Side-chain swaps in a nanobody against a Dehalococcoidia aminotransferase

The target is an aminotransferase class I/classII large domain-containing protein from a Dehalococcoidia bacterium.

Target sequence: MMEKFRIRRKIVHEGLNSIEGIDCRLPLGAFYAFPNISGTGLTSSEFAGKAFDEYGVALLSGTAFGKYGDNYIRISFANSEDNLSLAIDRLSKMIKDLH

Starting nanobody, numbered sequentially along the chain: DVQLVESGGGLVQAGGSLRVSCAASGRKFFIPVTGWFRQAPGKEREFVAAIDKYYENTYYADSVKGRFTISRDSAKNTVYLQMNSLKPEDTAVYYCAAKRTLAPERAPLPDAYDYWGQGTQVTVSS

The two are predicted to dock like this:
């Protein structure tokens, strides 16, 4: 069980950091990552809205944590490895498509 | 974008061995699965082998099981295909390919791969 948790964390950490404009510290919490998305040119609400509405990736805007959270989003990695890799691919495509 | 470069192809006698390499390069990339495909003249591209980055699970076409071994060197972003007991029917251009999702049931499917190398020729003489 703990092996799958470590792999899911690794997928999310490595995958998010592979996307232009996203910087993700190694997650310390149980099931969440909090990447900084300020380099994308989107606010956290724009990022979360676009991810859900256009790319099918559910995540939480950092504004749920107060005004200083606008540079961040929360993404759960309590999901299968396959679904996590798909989410990373979709977010990568979303950022590529901004141009 | 990711670039994949194959190397190590060449001419070898039947029963011999050869190792081909696939080096991935580029700025910020995510490649959970790397695979090898091959194409002989007049034939369709066929699956040879694949390896995932996270569990290092390996997948092989039946025609190469027990003779070919796929492996990775994560420090060099390089995937190797060790080909032993080579037969003339192994003669083909060998292509490295990269898949952006895990989805292991799709590892044998060329359509599941997002990036392709230019290929390296392997020729096995009688």
């Amino acid at each position: 069980m703990m092996e799958k948790f470590r792999i899911r964390r690794k997928i999310v950490h490595e995958g998010l950091n592979s996307i232009e404009g996203i910087d993700c510290r190694l997650p310390l919490g149980a099931f969440y990552a909090f990447p900084n998305i300020s380099g994308t040119g989107l606010t956290s609400s724009e990022f979360a809205g676009k991810a859900f509405d256009e790319y099918g990736v559910a995540l939480l805007s950092g504004t749920a944590f107060g005004k200083y959270g606008d540079n961040y989003i929360r993404i759960s990695f309590a999901n299968s490895e396959d679904n996590l890799s798909l989410a990373i691919d979709r977010l990568s495509k979303m950022i590529k498509d901004l141009h | 974008d990711v670039q994949l470069v194959e190397s190590g192809g060449g001419l070898v006698q039947a029963g011999g061995s050869l190792r081909v390499s696939c080096a991935a390069s580029g700025r910020k990339f995510f490649i959970p699965v790397t695979g090898w495909f091959r194409q002989a003249p007049g034939k369709e591209r066929e699956f040879v082998a694949a390896i995932d980055k996270y569990y290092e699970n390996t997948y092989y076409a039946d025609s190469v099981k027990g003779r070919f071994t796929i492996s990775r060197d994560s420090a060099k972003n390089t995937v190797y295909l060790q080909m032993n007991s080579l037969k003339p029917e192994d003669t083909a251009v060998y292509y490295c390919a990269a898949k952006r999702t895990l989805a292991p049931e799709r590892a044998p499917l060329p359509d599941a791969y997002d990036y392709w190398g230019q290929g390296t020729q392997v020729t096995v003489s009688s």

All structures and effects on binding described here are computed by a structure prediction model, and none is measured.

1. The first swap is F30V, in the binder's CDR1, where F30 rests against the target's helical residues I11, G15, S85 and I88. With F30V included, the binder is predicted to fall far short of the starting design, which remains the current lead. The model cannot place the variant reliably. Valine is probably too short to fill a site that the phenyl ring spans.

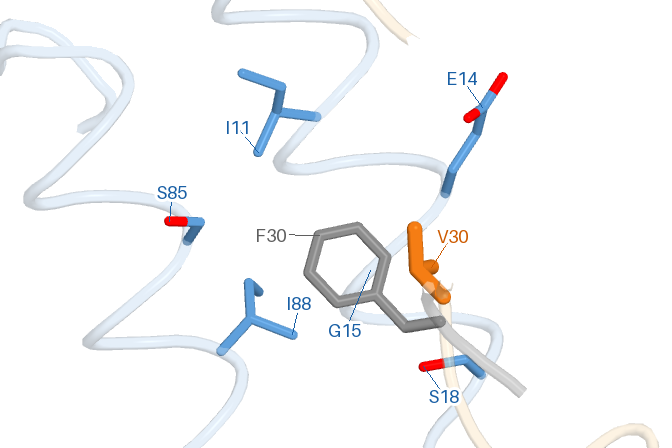
F30V laid onto the earlier pose near target I11, G15, S85 and I88, with the old side chain gray, the new one orange and target residues blue. Each close-up shows one of several predicted models, with close polar atoms joined by dashes; some don't hold up in repeat predictions, and the text doesn't count them.

2. F30L replaces the same ring, lying between target I11, G15, S85 and I88, with a larger aliphatic group than valine. In the model, this appears to impair binding severely. Again no dependable pose emerges. Leucine is hydrophobic but branched, which suggests that the site needs the flat shape of a ring as well as a nonpolar surface.

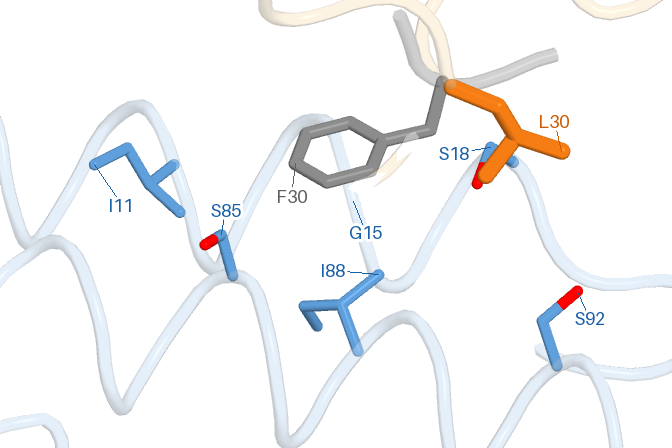
F30L laid onto the earlier pose, among target I11, G15, S85 and I88.

3. L102K alters CDR3, where the binder's L102 lies against target E81, D82 and S85 and hydrogen bonds to S85 through its backbone. According to the model, the swap likely weakens binding a great deal. The binding geometry becomes uncertain. Although two acids are close by, leucine seems to serve as a snug filler, a role poorly suited to a flexible, charged chain.

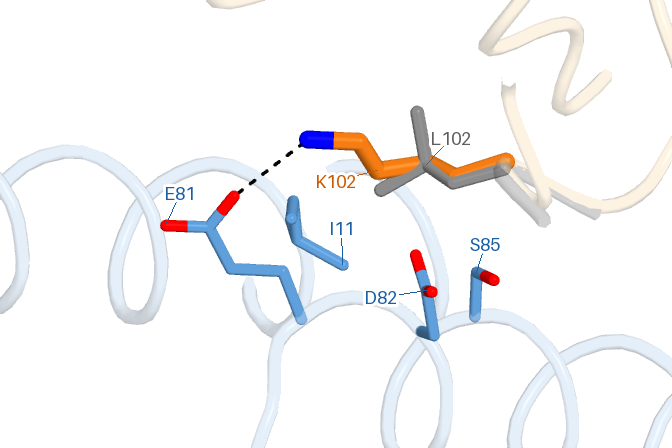
L102K beside target I11, E81, D82 and S85.

4. R100I changes a CDR3 arginine that leans on target D89, forms a salt bridge with it and hydrogen bonds to S92. The predicted effect on affinity is strongly detrimental. No credible complex is found. Isoleucine offers neither a charge nor a side-chain hydrogen bond donor, so it presumably leaves this polar patch without a partner.

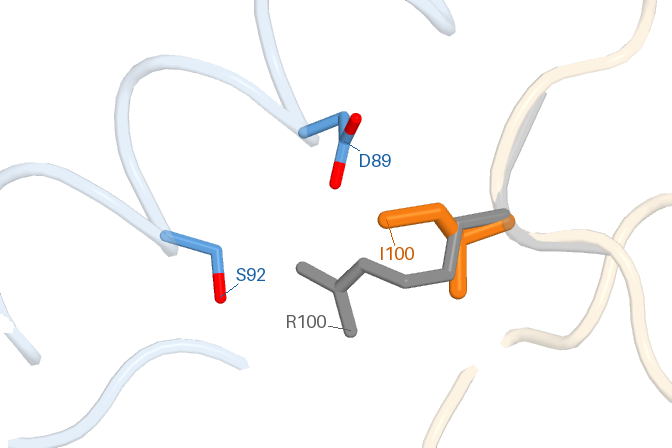
R100I laid onto the earlier pose, facing target D89 and S92.

5. Y54H is in CDR2, where the binder's Y54 covers target I7, K10 and I11 and hydrogen bonds to E14. As long as it carries Y54H, the binder is expected to perform far below the current lead. Its placement is unresolved. Histidine is aromatic and can hydrogen bond, but its smaller ring may be unable to cover the nonpolar surface while reaching E14.

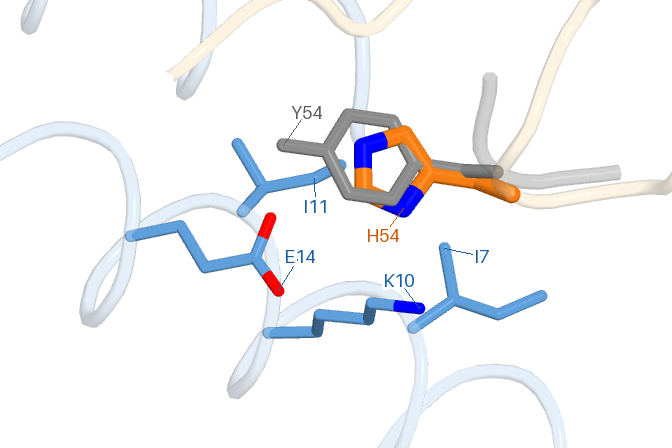
Y54H near target I7, K10, I11 and E14.

6. Y54R puts a long, positive side chain in place of the tyrosine that meets target I7, K10, I11 and E14. The modeled result is a large loss of binding. The variant has no trustworthy pose. Arginine could in principle pair with E14, but it would bring a charge close to K10 and probably covers the isoleucines less well.

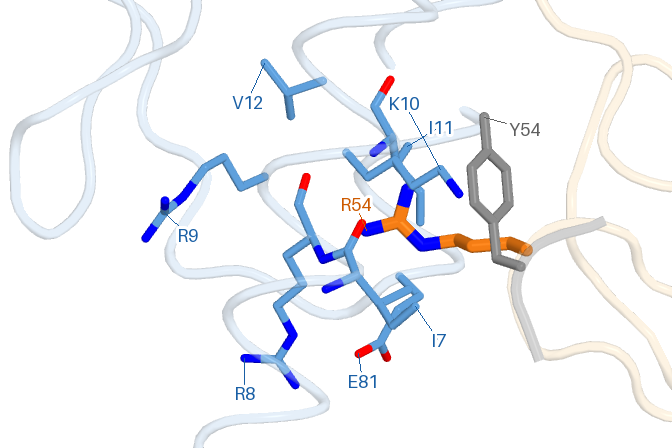
R54 of the Y54R variant laid onto the earlier pose, near target I7, K10, I11 and E81.

7. R27H changes a CDR1 arginine that forms a salt bridge with E20, in a loop of the target. From what the model says, R27H likely enhances binding, and this design becomes the current lead. H27 only grazes E20, so the contacts do not explain the gain. The original salt bridge seems dispensable, as ion pairs exposed to water often are.

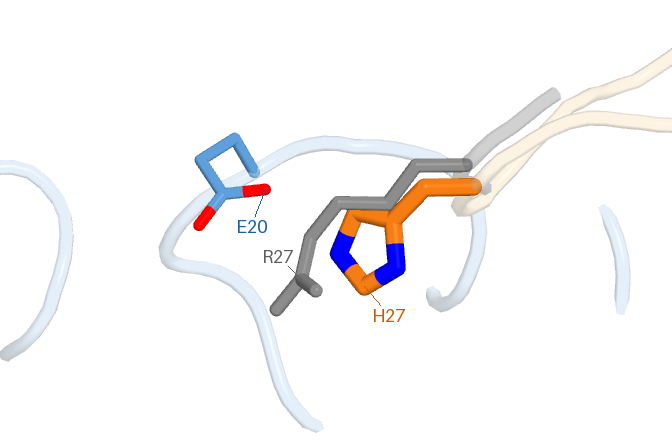
R27H next to target E20.

8. Y54L, made on the lead that now carries H27, replaces the tyrosine that lies over target I7, K10 and I11 and bonds to E14. The expected effect on affinity is severely detrimental. The model settles on no arrangement of the complex. Leucine keeps nonpolar character but lacks both ring and hydroxyl, so hydrophobicity alone appears insufficient here.

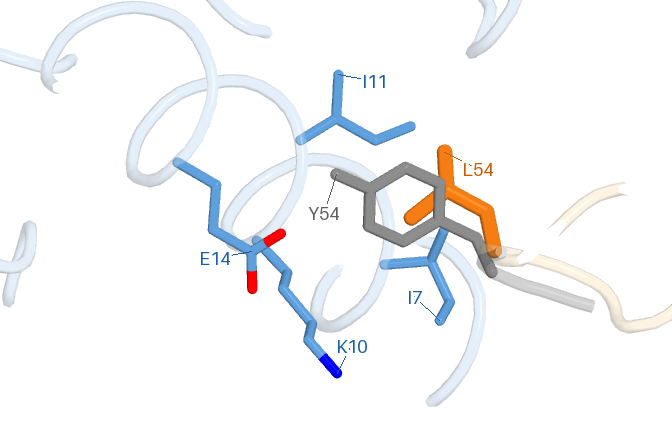
Y54L laid onto the earlier pose, by target I7, K10, I11 and E14.

9. F30N introduces a small amide where the binder's phenyl ring contacts target I11, G15, S85 and I88. With this swap, the binder is predicted to trail the current lead by a wide margin. The pose is again unreliable. Asparagine probably underfills the site and sets polar atoms against the two isoleucines.

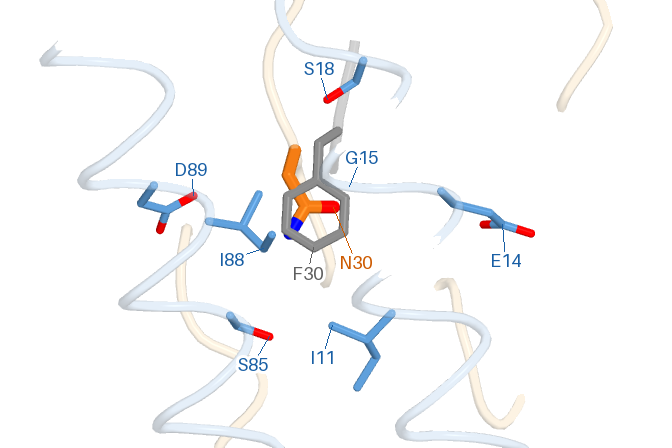
F30N among target I11, G15, S85 and I88.

10. F30Y keeps the ring that meets target I11, G15, S85 and I88 and adds a hydroxyl to its tip. As modeled, the swap appears to damage binding badly. No well-defined complex results. A ring by itself is apparently not enough, and the hydroxyl may crowd the site or be costly to withdraw from water.

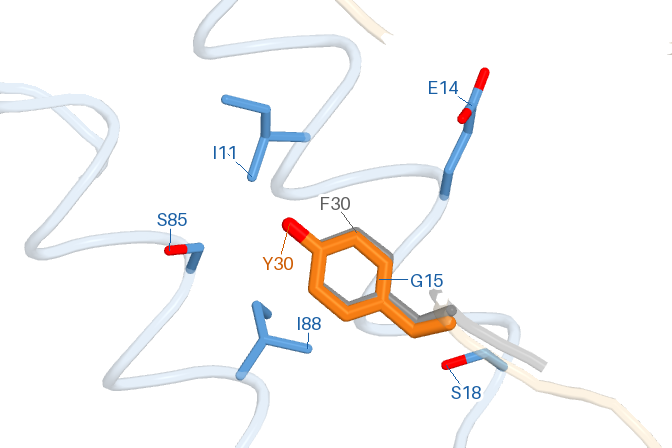
F30Y near target I11, E14, G15, S18, S85 and I88.

11. Y115E is in CDR3, at a tyrosine that only brushes target K96. The model suggests little or no effect on binding, and the swap is not kept. E115 finds no lasting partner on the target, and the binder's R100 loses its salt bridge with D89. Position 115 seems too peripheral for an opposite charge to take advantage of K96.

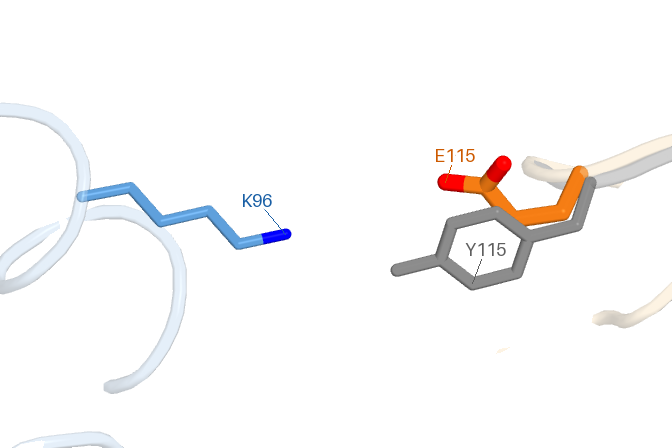
Y115E and target K96.

12. Y55R changes a CDR2 tyrosine that sits against target I7 and E81 and hydrogen bonds to E81. The predicted effect on affinity is beneficial, and the design with H27 and R55 becomes the current lead. R55 still touches I7 and E81 and now forms salt bridges with E81 and D82, although the binder's Y54 loses contact with I7. Arginine probably suits this spot because its stem can follow the nonpolar surface while its charged tip meets the acids.

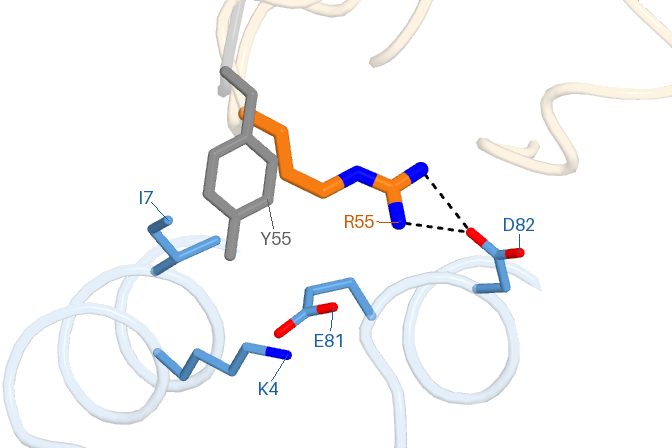
Y55R with target K4, I7, E81 and D82.

13. F30Y returns, now alongside R55, in a lead whose F30 contacts target G15, S85 and I88. With F30Y included, the binder is expected to underperform the current lead, though by less than in design 10. This time there is a pose: Y30 keeps G15 and I88, gains E14 and S18, and leaves S85. The hydroxyl may push the ring away from the position that phenylalanine occupies.

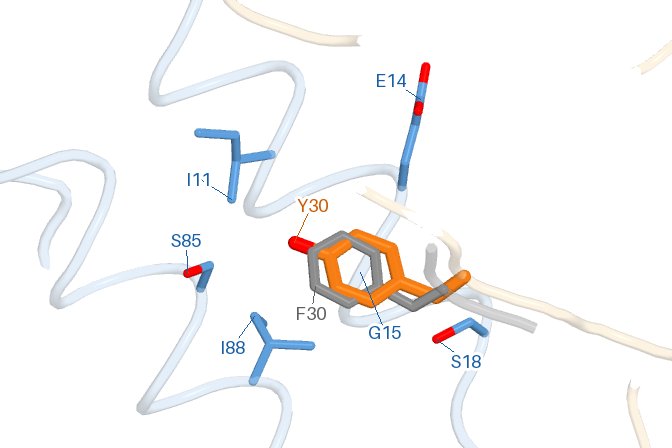
F30Y among target I11, E14, G15, S18, S85 and I88.

14. L102V shortens the CDR3 leucine that lies along target E81, D82 and S85 and bonds to S85 through its backbone. In the model, the swap appears to impair binding. V102 keeps the backbone bond and the contacts with E81 and S85 but no longer reaches D82. Leucine's extra length probably gives the fuller fit.

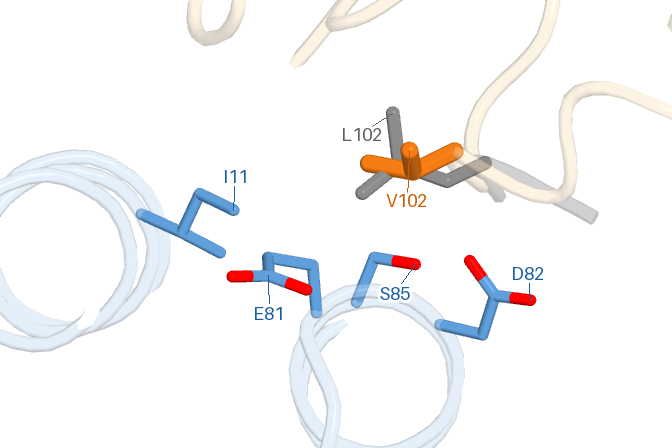
L102V beside target I11, E81, D82 and S85.

15. A103W places a large aromatic group at a CDR3 alanine that, in the current lead, makes only slight contact with target D82. By the model's account, binding is likely about unchanged, so A103 stays. W103 lies against D82 and L86, hydrogen bonds to D82 through its own backbone, and also bonds to the backbone of D82. There is evidently room for a ring, but the added contacts bring no clear predicted gain.

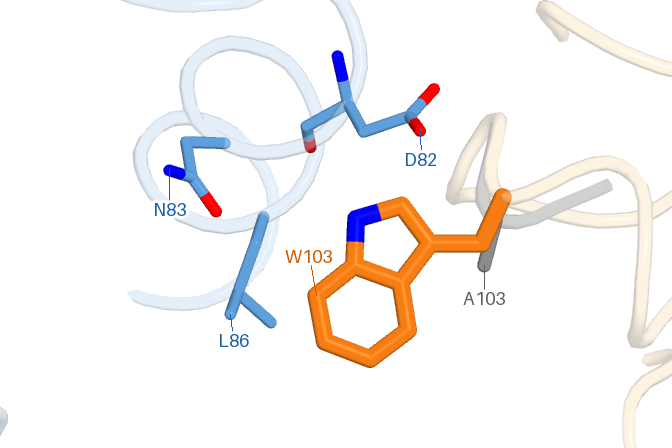
A103W near target D82, N83 and L86.

16. A103F puts a smaller, wholly nonpolar ring at the same alanine on the edge of target D82. The computed effect on affinity is favorable, and the design with H27, R55 and F103 becomes the current lead. F103 covers D82 and L86 and makes a backbone hydrogen bond to D82. Elsewhere, the binder's K28 loses a hydrogen bond to the backbone of target N17, and R55 no longer rests on E81. Covering L86 may help, but tryptophan does so too, and the contacts do not explain why phenylalanine fares better.

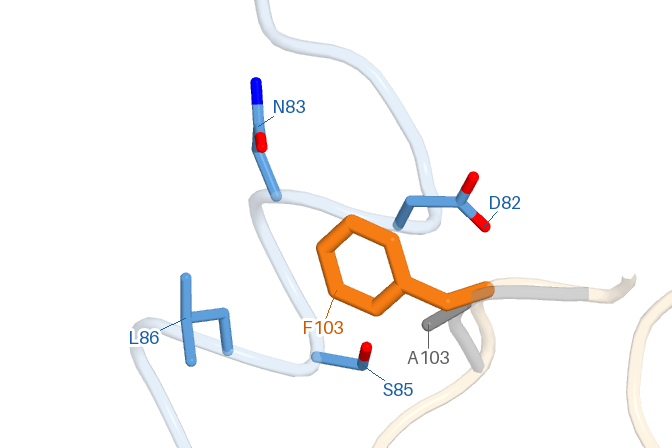
A103F near target D82, N83, S85 and L86.

17. Y54N replaces the CDR2 tyrosine, which now lies on target K10, I11 and E14 and still hydrogen bonds to E14. Carrying Y54N, the binder is predicted to fall well behind the current lead. The model cannot position it with any certainty. Together with the histidine, arginine and leucine designs, this suggests that the site needs tyrosine's combination of a broad ring and a polar tip.

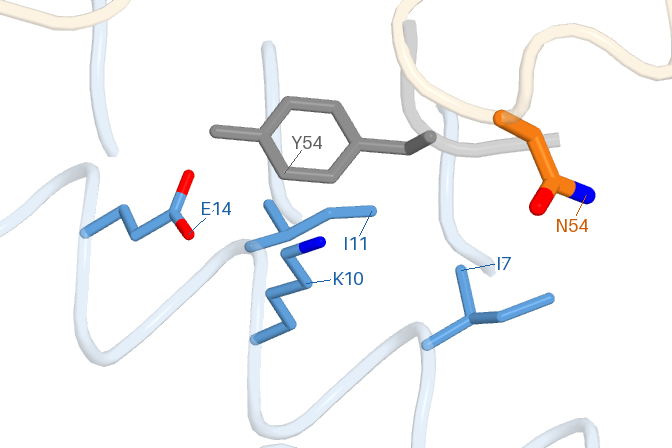
Y54N laid onto the earlier pose, by target I7, K10, I11 and E14.

18. L102Y enlarges the leucine that contacts target E81, D82 and S85, with its backbone bonded to S85. The modeled outcome is weaker binding. Y102 retains that bond and touches E81 and D82, but no longer nestles against S85. The binder's R55 loses its salt bridge with D82, while K28 regains its bond to the N17 backbone. Since valine and lysine also fare worse, the site seems to favor a medium-sized nonpolar side chain.

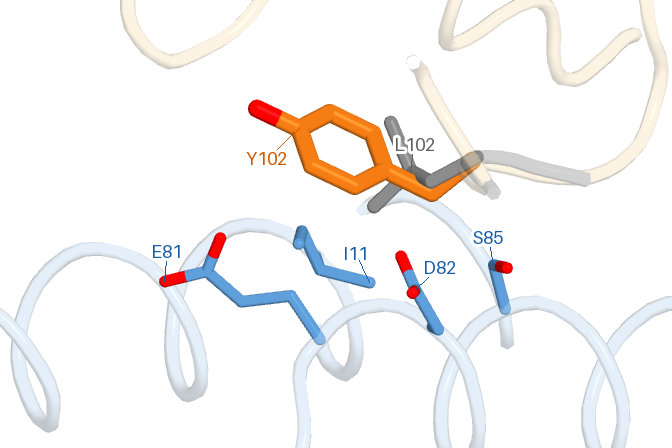
L102Y beside target I11, E81, D82 and S85.

19. T101D changes a CDR3 threonine that sits against target L86 and D89. The model indicates that the swap likely diminishes binding sharply. D101 leaves both residues and merely skims S85. The binder's F30 loses I11, L102 trades D82 for I11, and F103 loses its backbone bond to D82, while K28 regains the N17 backbone and R55 its contact with E81. Repulsion from D89 and a poor match to L86 probably shift the loop.

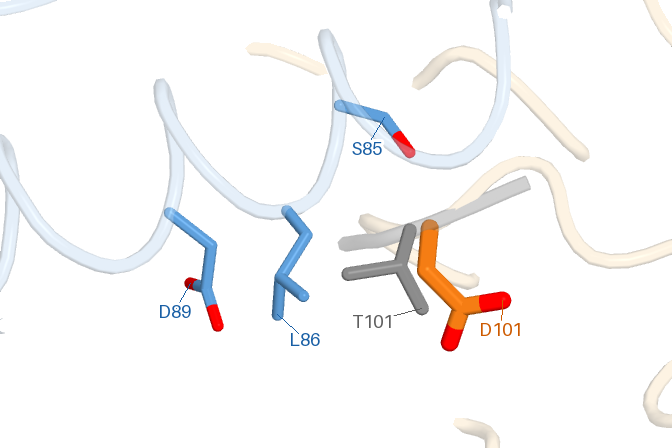
T101D near target S85, L86 and D89.

The best design overall is design 16, which carries R27H+Y55R+A103F. It is predicted to bind far better than the starting nanobody, and its interface is modeled with confidence.

Final sequence: DVQLVESGGGLVQAGGSLRVSCAASGHKFFIPVTGWFRQAPGKEREFVAAIDKYRENTYYADSVKGRFTISRDSAKNTVYLQMNSLKPEDTAVYYCAAKRTLFPERAPLPDAYDYWGQGTQVTVSS

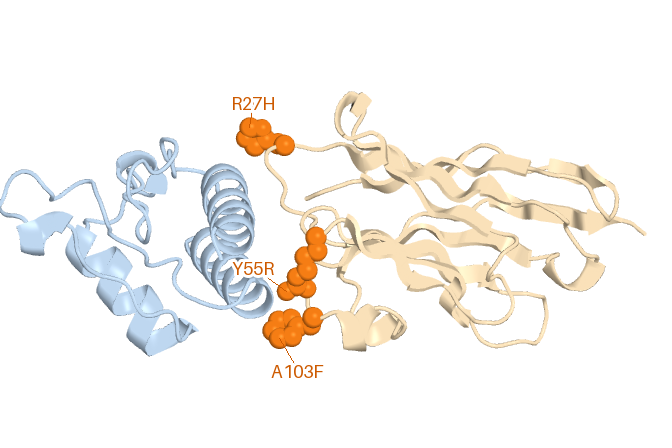
The whole final complex, with the target pale blue, the binder pale orange and the side chains that differ from the start as orange spheres.

The predictions favor a binder that spans two helical stretches of the target with closely fitted side chains. Binder position 30 calls for phenylalanine against I11, G15, S85 and I88, and position 54 for tyrosine over K10 and I11, bonded to E14. In CDR3, R100 pairs with D89 and S92, the small, uncharged T101 meets L86 and D89, and L102 fits along E81, D82 and S85.

The predicted gains lie around this core. Arginine is favored at binder position 55, where it bridges to D82 in the final model, and phenylalanine at 103, over D82 and L86. Histidine is favored at 27, where it ends up hydrogen bonded to E20. The binder's K53 and D1 also pair with target E14 and K96, and K28 contacts S18 and the I19 backbone, though no swap tests their importance.

The predictions argue against even conservative replacements at binder positions 30 and 54, against smaller, larger or charged side chains at 102, and against isoleucine at 100 or an acid at 101. A nearby opposite charge is not sufficient reason for a swap: it appears to help at 55, does nothing at 115, and does not make up for the lost fit at 54 or 102.